Designing a minibinder against Roundabout homolog 1

How can a small protein grip a surface where short nonpolar side chains sit among hydroxyls, charges and exposed backbone? This site on human Roundabout homolog 1, made of strands and loops, poses that problem: a binder must cover the greasy patches without stranding polar groups away from water.

Target sequence: GSSGSSGPPVIRQGPVNQTVAVDGTFVLSCVATGSPVPTILWRKDGVLVSTQDSRIKQLENGVLQIRYAKLGDTGRYTCIASTPSGEATWSAYIEVQEFGVPVQPPRPTDPNLIPSAP

The starting binder, 91 residues long: LKKIEIEEGNYRFILRRVEKDLFLIWISKKKGKKWIPILVYNKEYIVNLPAKNGYQPESPEEAYKKLSPEGKKLYRIAKRIAEEKIKLLLQ

A model of the two together, with the target as the first chain:
Amino acid sequence: GSSGSSGPPVIRQGPVNQTVAVDGTFVLSCVATGSPVPTILWRKDGVLVSTQDSRIKQLENGVLQIRYAKLGDTGRYTCIASTPSGEATWSAYIEVQEFGVPVQPPRPTDPNLIPSAP
Amino acid sequence: LKKIEIEEGNYRFILRRVEKDLFLIWISKKKGKKWIPILVYNKEYIVNLPAKNGYQPESPEEAYKKLSPEGKKLYRIAKRIAEEKIKLLLQ
Repeated sequence: GSSGSSGPPVIRQGPVNQTVAVDGTFVLSCVATGSPVPTILWRKDGVLVSTQDSRIKQLENGVLQIRYAKLGDTGRYTCIASTPSGEATWSAYIEVQEFGVPVQPPRPTDPNLIPSAP
Repeated sequence: LKKIEIEEGNYRFILRRVEKDLFLIWISKKKGKKWIPILVYNKEYIVNLPAKNGYQPESPEEAYKKLSPEGKKLYRIAKRIAEEKIKLLLQ
């Protein structure tokens, strides 16, 4: 017979690898299609991303926004698009780097390079 | 086995293993001949549906507070399903 069951969700555009500066803001996109509209969840290094951290917000269109980036935000981020009929994933690696002050003479501010914002 | 489907009254619970250590329960309400998803449960998140393009995951405690009495009942059922049935998906 017909294979009229809805298929698993499809991620049309997932996150991309990025290198970002400490204290910067970065976003990770995840655009998925499916029926019903897929649930978008984010994992970092195998752990679901928590919104308990006020720096981290998932926006309406599935975008994960992280403000005040810190070195510990470095890692593999996976978008998981899920419906009752299936799931799809898309991963990207984000590297947060300490880029001192702008490309000018060095500054003595580096000892506390990433503010923690629990 | 990738999913377990359970119907209780006008509700349908679909438990899926999405990743090695991630399980979701989709909770749908029957409306006419269709099943309309209304909640997604896991041990770390409860998400009210519908959402336009994604969801704002909240802590279980914060999300639970916002549930209607119906939603709180469905949460308890979903929690019981998770406790009893997830092991069937680990095999």

Every structure and effect here is computed, from comparisons of modelled interfaces, and none is measured. Each mutant is built on and judged against the best design so far, the incumbent. Residues belong to the binder unless marked as the target's.

1. What follows from Y45->Q in strand 5 and Q56->L in a loop? The pair is predicted to be beneficial and becomes the incumbent. Q45 gives up the tyrosine's packing on target L48. L56 trades a hydrogen bond to the backbone of target Q58 for packing on target L41 and Q58. Added nonpolar burial may help, though neither mutation is isolated.

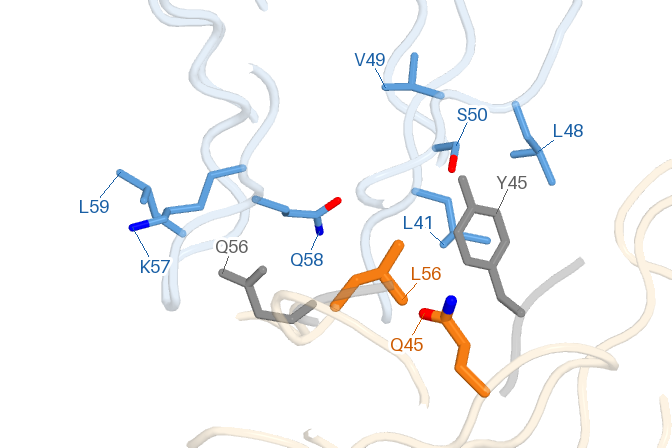
Q56->L and Y45->Q near target L41, L48 and Q58, with old side chains gray, new ones orange and target residues blue. Dashes in these pictures mark polar contacts in a single prediction; a bond that most other predictions lack is treated as absent in the text.

2. How do the loop mutations Y55->F and L56->M fare? They are predicted to be neutral, so the incumbent stays. Y55 rests on target L59 and E60, and L56 on target L41 and Q58, whereas F55 only grazes target I40 and Q58, and M56 target T51. The thinner contacts do not explain the tie.

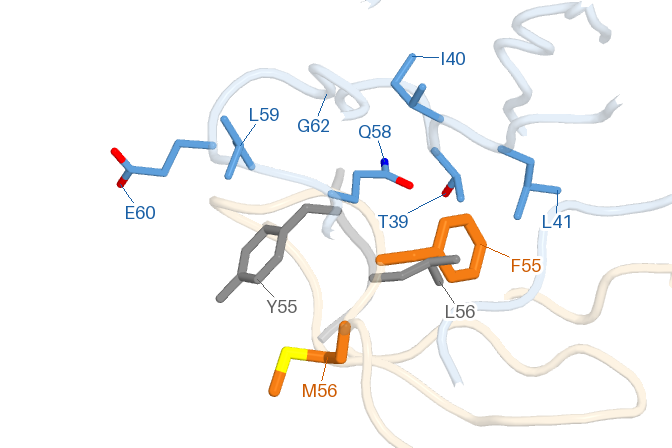
Y55->F and L56->M near target I40, L41, Q58 and L59.

3. What about L22->F in strand 3 with W35->F in strand 4? This mutant is predicted to be deleterious and is dropped. It has no reliable placement on the target. L22 lies against target L41, while W35 has no steady partner, so a ring crowding the leucine's place is one possible cause.

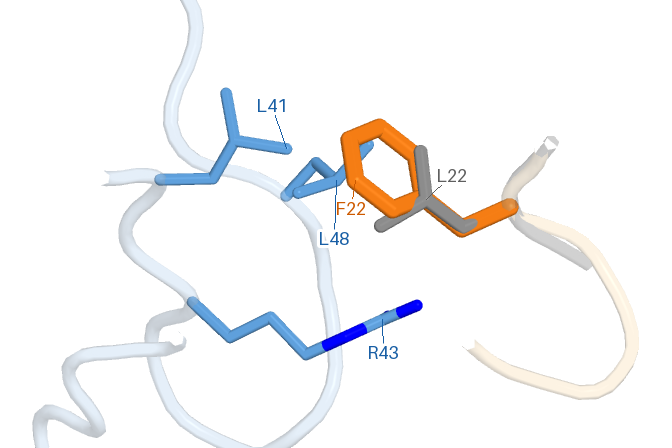
L22->F, overlaid on the earlier pose, near target L41, R43 and L48.

4. What comes of R16->M in strand 2 and E61->Q in helix 1? The predicted effect is deleterious, with the binding mode left uncertain, and neither is kept. E61 only brushes target Q52, but R16 pairs with target E87, packs on P84 and G86, and hydrogen-bonds to the T83 backbone. Methionine offers neither charge nor donors, probably the greater loss.

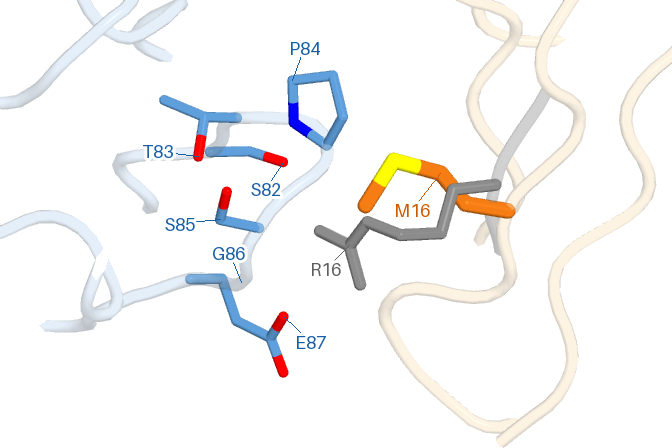
R16->M near target T83, P84, G86 and E87.

5. What happens with W26->F in strand 3 and L49->A in a loop? The change is predicted to be neutral and is not adopted. F26 covers target S82, T83 and P84 as tryptophan does, suggesting that a smaller ring can serve. A49 loses only a glancing touch on target V37 and T39.

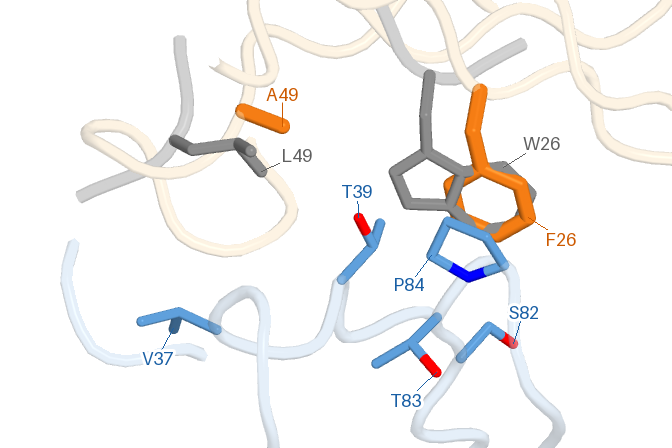
W26->F and L49->A near target V37, T39, S82, T83 and P84.

6. And S28->D in strand 3 with L49->M in a loop? Together they are predicted to be beneficial, giving a new incumbent. Position 28 has no steady target contact before or after, and M49 loses the leucine's faint touch on target V37 and T39. The contacts leave the gain unexplained.

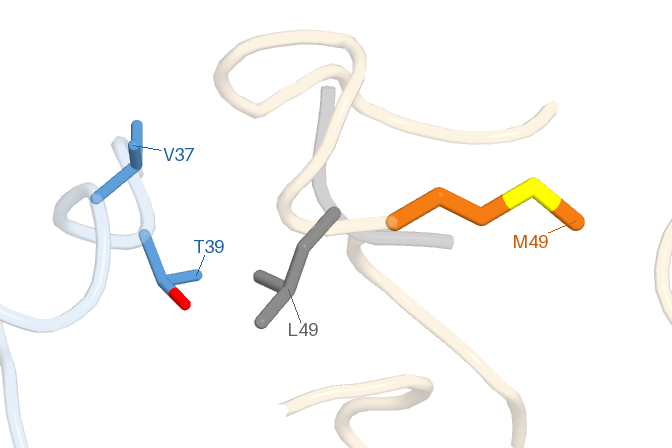
L49->M near target V37 and T39.

7. What does the loop reversion L56->Q do alone? It is predicted to be neutral, and leucine stays. L56 now packs on target V49, T51 and Q58, and glutamine on target T51, K57 and Q58. Leucine is apparently dispensable here, which cautions against crediting it for mutant 1.

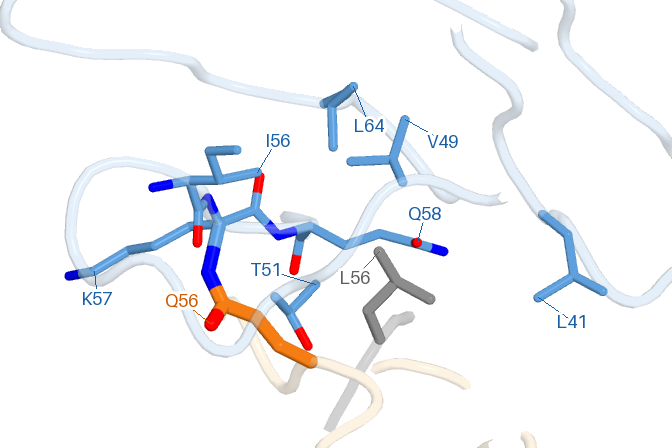
L56->Q near target V49, T51, K57 and Q58.

8. How does strand 2 respond to I14->F and R16->E? The mutant is predicted to be strongly deleterious and is discarded. No dependable complex emerges. In the incumbent, I14 leans on target P84, while R16 bonds to the target backbone at T83, P84 and G86 and pairs with E87. Glutamate would likely repel that acid, although the bulkier F14 may share the blame.

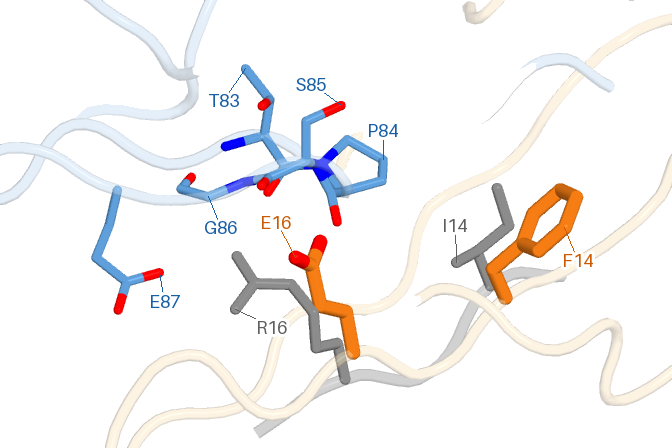
R16->E and I14->F, overlaid on the earlier pose, near target P84, G86 and E87.

9. What results from V40->I in strand 4 and N48->D in strand 5? The pair is predicted to be deleterious, leaving the incumbent in place. I40 packs on target T39, which valine only skims, and position 48 stays out of steady contact. However, R16 loses its hydrogen bonds to the target backbone, which may outweigh the added packing.

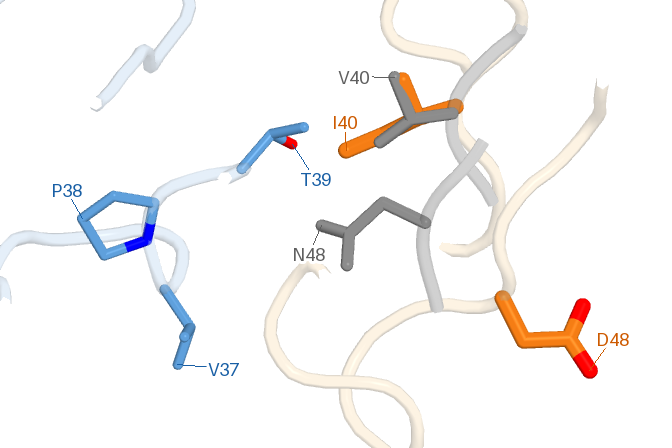
V40->I and N48->D near target V37, P38 and T39.

10. What is the effect of R12->T in strand 2? The prediction is neutral, and R12 remains. Neither side chain holds the target, yet the binder shifts. L24 gains packing on target T39, and W35 on target P36 and P84, while R16 loses some of its hold on the target's T83 to G86 turn. These changes may cancel.

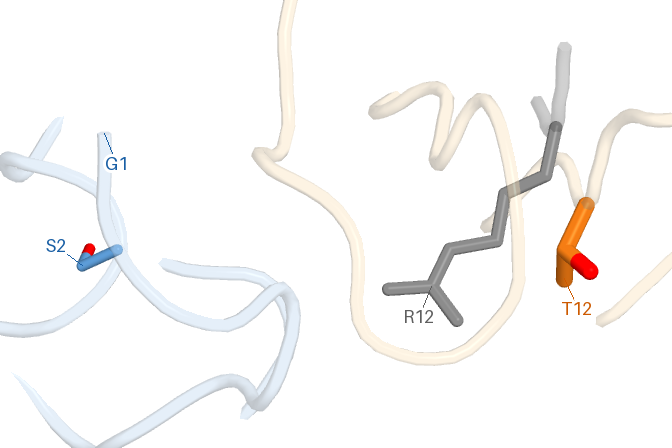
R12->T near target G1 and S2.

11. Where do W26->F in strand 3 and L56->K in a loop lead? They are predicted to be strongly deleterious and are set aside. F26 still covers target S82, T83 and P84, but K56 abandons the leucine's packing, the binder moves, and R16 slips from target T83 and P84. Since mutant 5 tolerates F26, lysine is the likelier cause, perhaps because its charge resists burial.

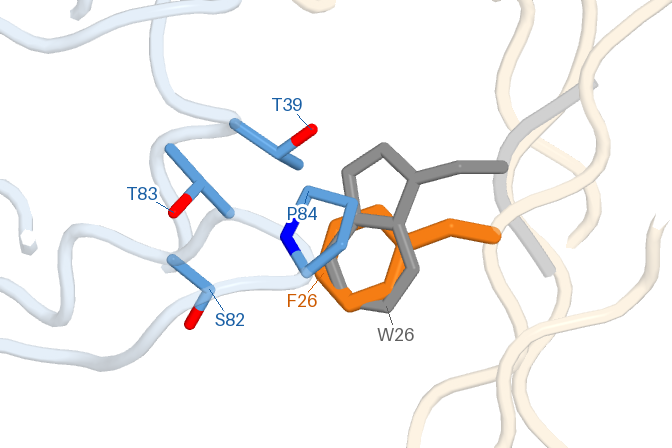
W26->F near target T39, S82, T83 and P84.

12. What of R16->L in strand 2 with W26->S in strand 3? A strongly deleterious effect is predicted, so both are rejected. The mutant finds no convincing position. Leucine cannot supply arginine's hydrogen bonds or its salt bridge to target E87, and serine is too small to cover target S82, T83 and P84. Either loss might suffice.

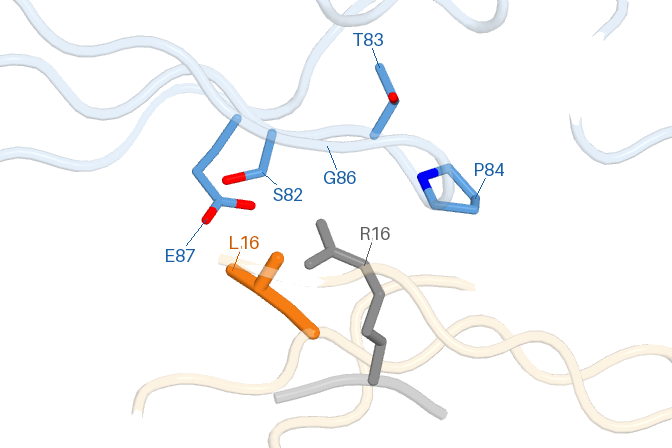
R16->L, overlaid on the earlier pose, near target T83, P84, G86 and E87.

13. How do the loop mutations E44->N and G54->N turn out? They are predicted to be beneficial and are carried forward. Position 44 has no steady partner either way. G54 makes a backbone hydrogen bond to target Q58, whereas N54 merely brushes target V37, so these contacts do not account for the improvement.

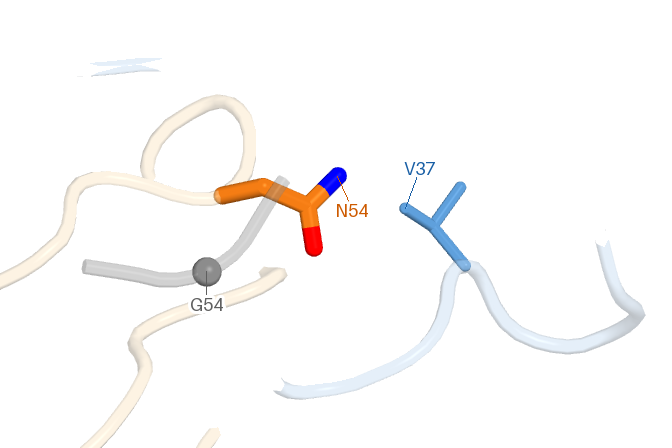
G54->N near target V37, with the old binder overlaid on the new pose.

14. What if that loop takes N54->G and L56->N? This is predicted to be deleterious, and the incumbent stands. G54 trades the light touch on target V37 for its former backbone bond to target Q58, while N56 keeps the packing on Q58 and adds a hydrogen bond. Extra bonds thus guarantee nothing; glycine's flexibility could be a cost.

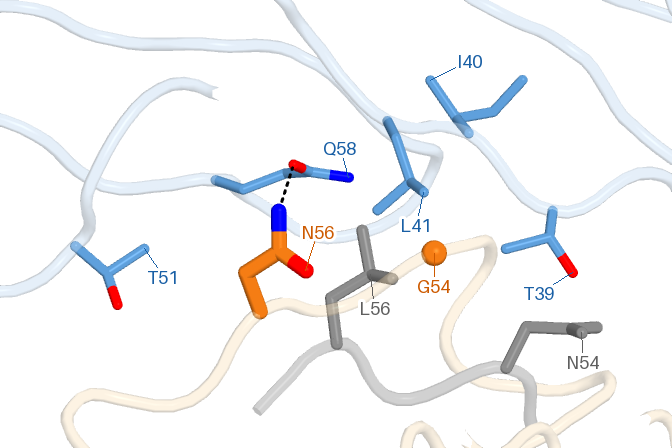
L56->N and N54->G near target T39, I40 and Q58, with the old binder overlaid on the new pose.

15. What does D28->Q do in strand 3? It is predicted to be deleterious, so aspartate is retained. The longer Q28 just reaches target P36 and P84, which D28 leaves alone. W26 and V40 gain contacts with target T39, but R16 loses bonds to the target's T83 and G86 backbone, and V18 leaves target S82. Glutamine may nudge strand 2 out of place.

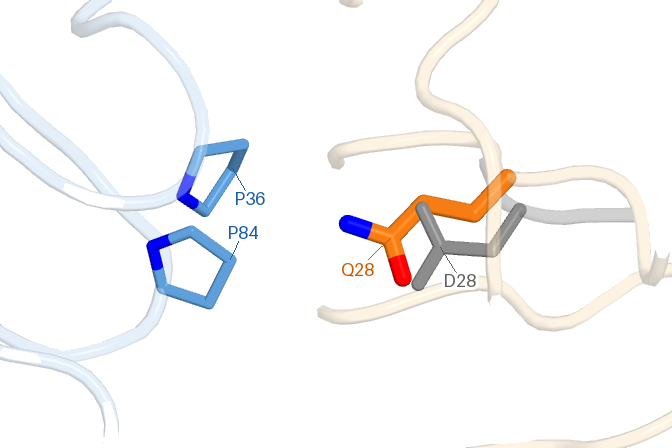
D28->Q near target P36 and P84.

16. How does V47->K in strand 5 compare? The mutation is predicted to be deleterious and goes no further. Valine packs on target L41, whereas lysine hydrogen-bonds to the backbone of target I40. That bond seems a poor exchange for nonpolar cover over a leucine.

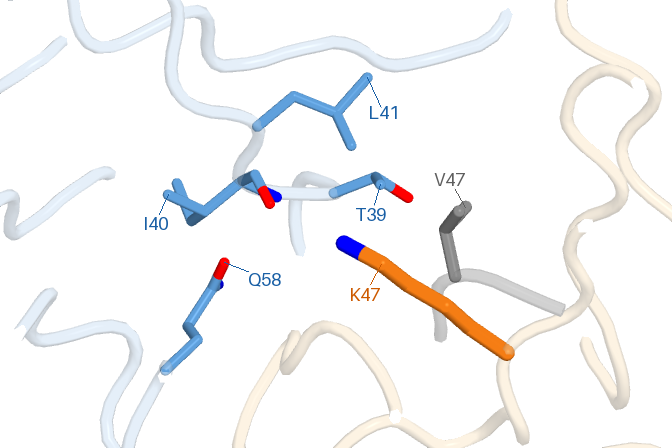
V47->K near target T39, I40 and L41.

17. What follows D21->W in a loop and W35->Q in strand 4? The pair is predicted to be strongly deleterious and is not kept. Its docking cannot be trusted. D21 sits lightly against target R43, and W35 has no steady partner. Losing an acid near arginine, or disturbing the binder's fold, might matter, but such sparse contacts explain little.

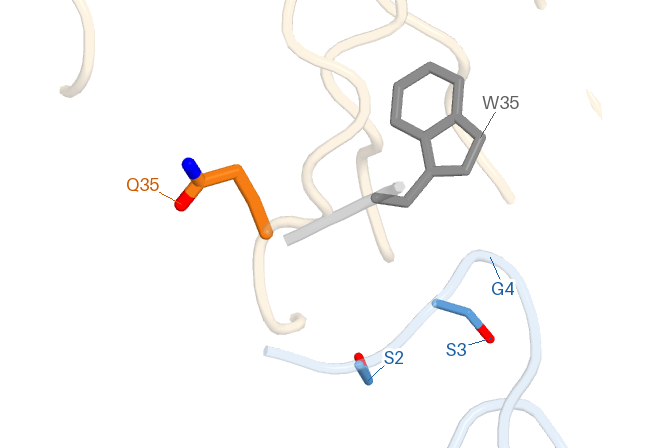
W35->Q, overlaid on the earlier pose, near target S2, S3 and G4.

18. What about Y41->L in strand 4? Leucine is predicted to be beneficial, and this mutant takes over as incumbent. Neither residue touches the target steadily, so any advantage is presumably indirect, perhaps through packing within the binder.

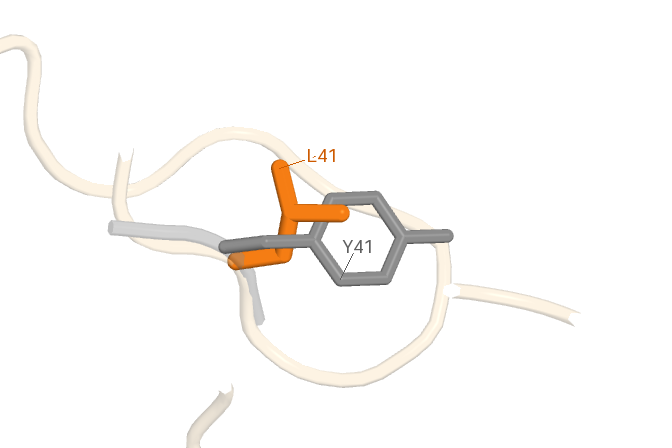
Y41->L, with no target residue close enough to be drawn.

19. What comes of V18->N in strand 2 and S59->Y in a loop? The predicted effect is strongly deleterious, and the incumbent holds. N18 replaces valine's packing on target S82 with a hydrogen bond, and the faint contact at position 59 moves from target T51 to Q52 and S54. R16 loses its salt bridge to target E87 and some backbone bonds, while E19 approaches that same acid. Lost attraction and new repulsion plausibly explain the drop.

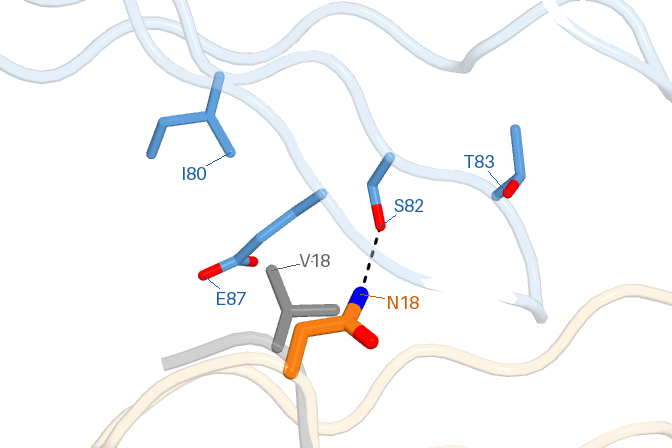
V18->N near target I80, S82, T83 and E87.

The best design overall is mutant 18, which carries S28->D, Y41->L, E44->N, Y45->Q, L49->M, G54->N and Q56->L. It is predicted to be far better than the start, with a confidently modelled interface.

Final sequence: LKKIEIEEGNYRFILRRVEKDLFLIWIDKKKGKKWIPILVLNKNQIVNMPAKNNYLPESPEEAYKKLSPEGKKLYRIAKRIAEEKIKLLLQ

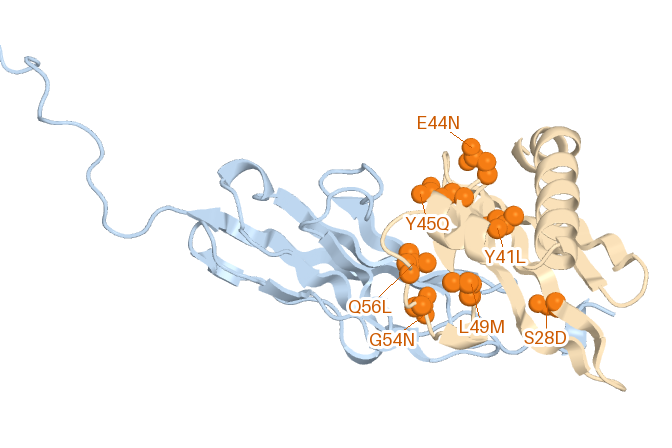
The final complex, with the target pale blue, the binder pale orange and side chains that differ from the start as orange spheres.

What does this target want? The predictions favor arginine at binder position 16, pairing with target E87 and bonding to the backbone of T83, P84 and G86. Around it they favor nonpolar I14 and V18, with an aromatic ring at 26 over target S82 to P84. Target L41 is best covered by aliphatic side chains, here L22, L24 and V47, while E19 pairs with target R43.

The binder's loop from 53 to 56 supplies another hold. In the final model, N53 bonds to target N61, N54 to the backbone of target P38 and I40, and Y55 packs on target L59. Position 56 suits an uncharged leucine or glutamine against target Q58.

The predictions argue against lysine at 47 and probably 56, glutamine in place of D28, and replacing R16, although that is only tried alongside other mutations. They also caution against new contacts that come at the expense of the arginine's bonds.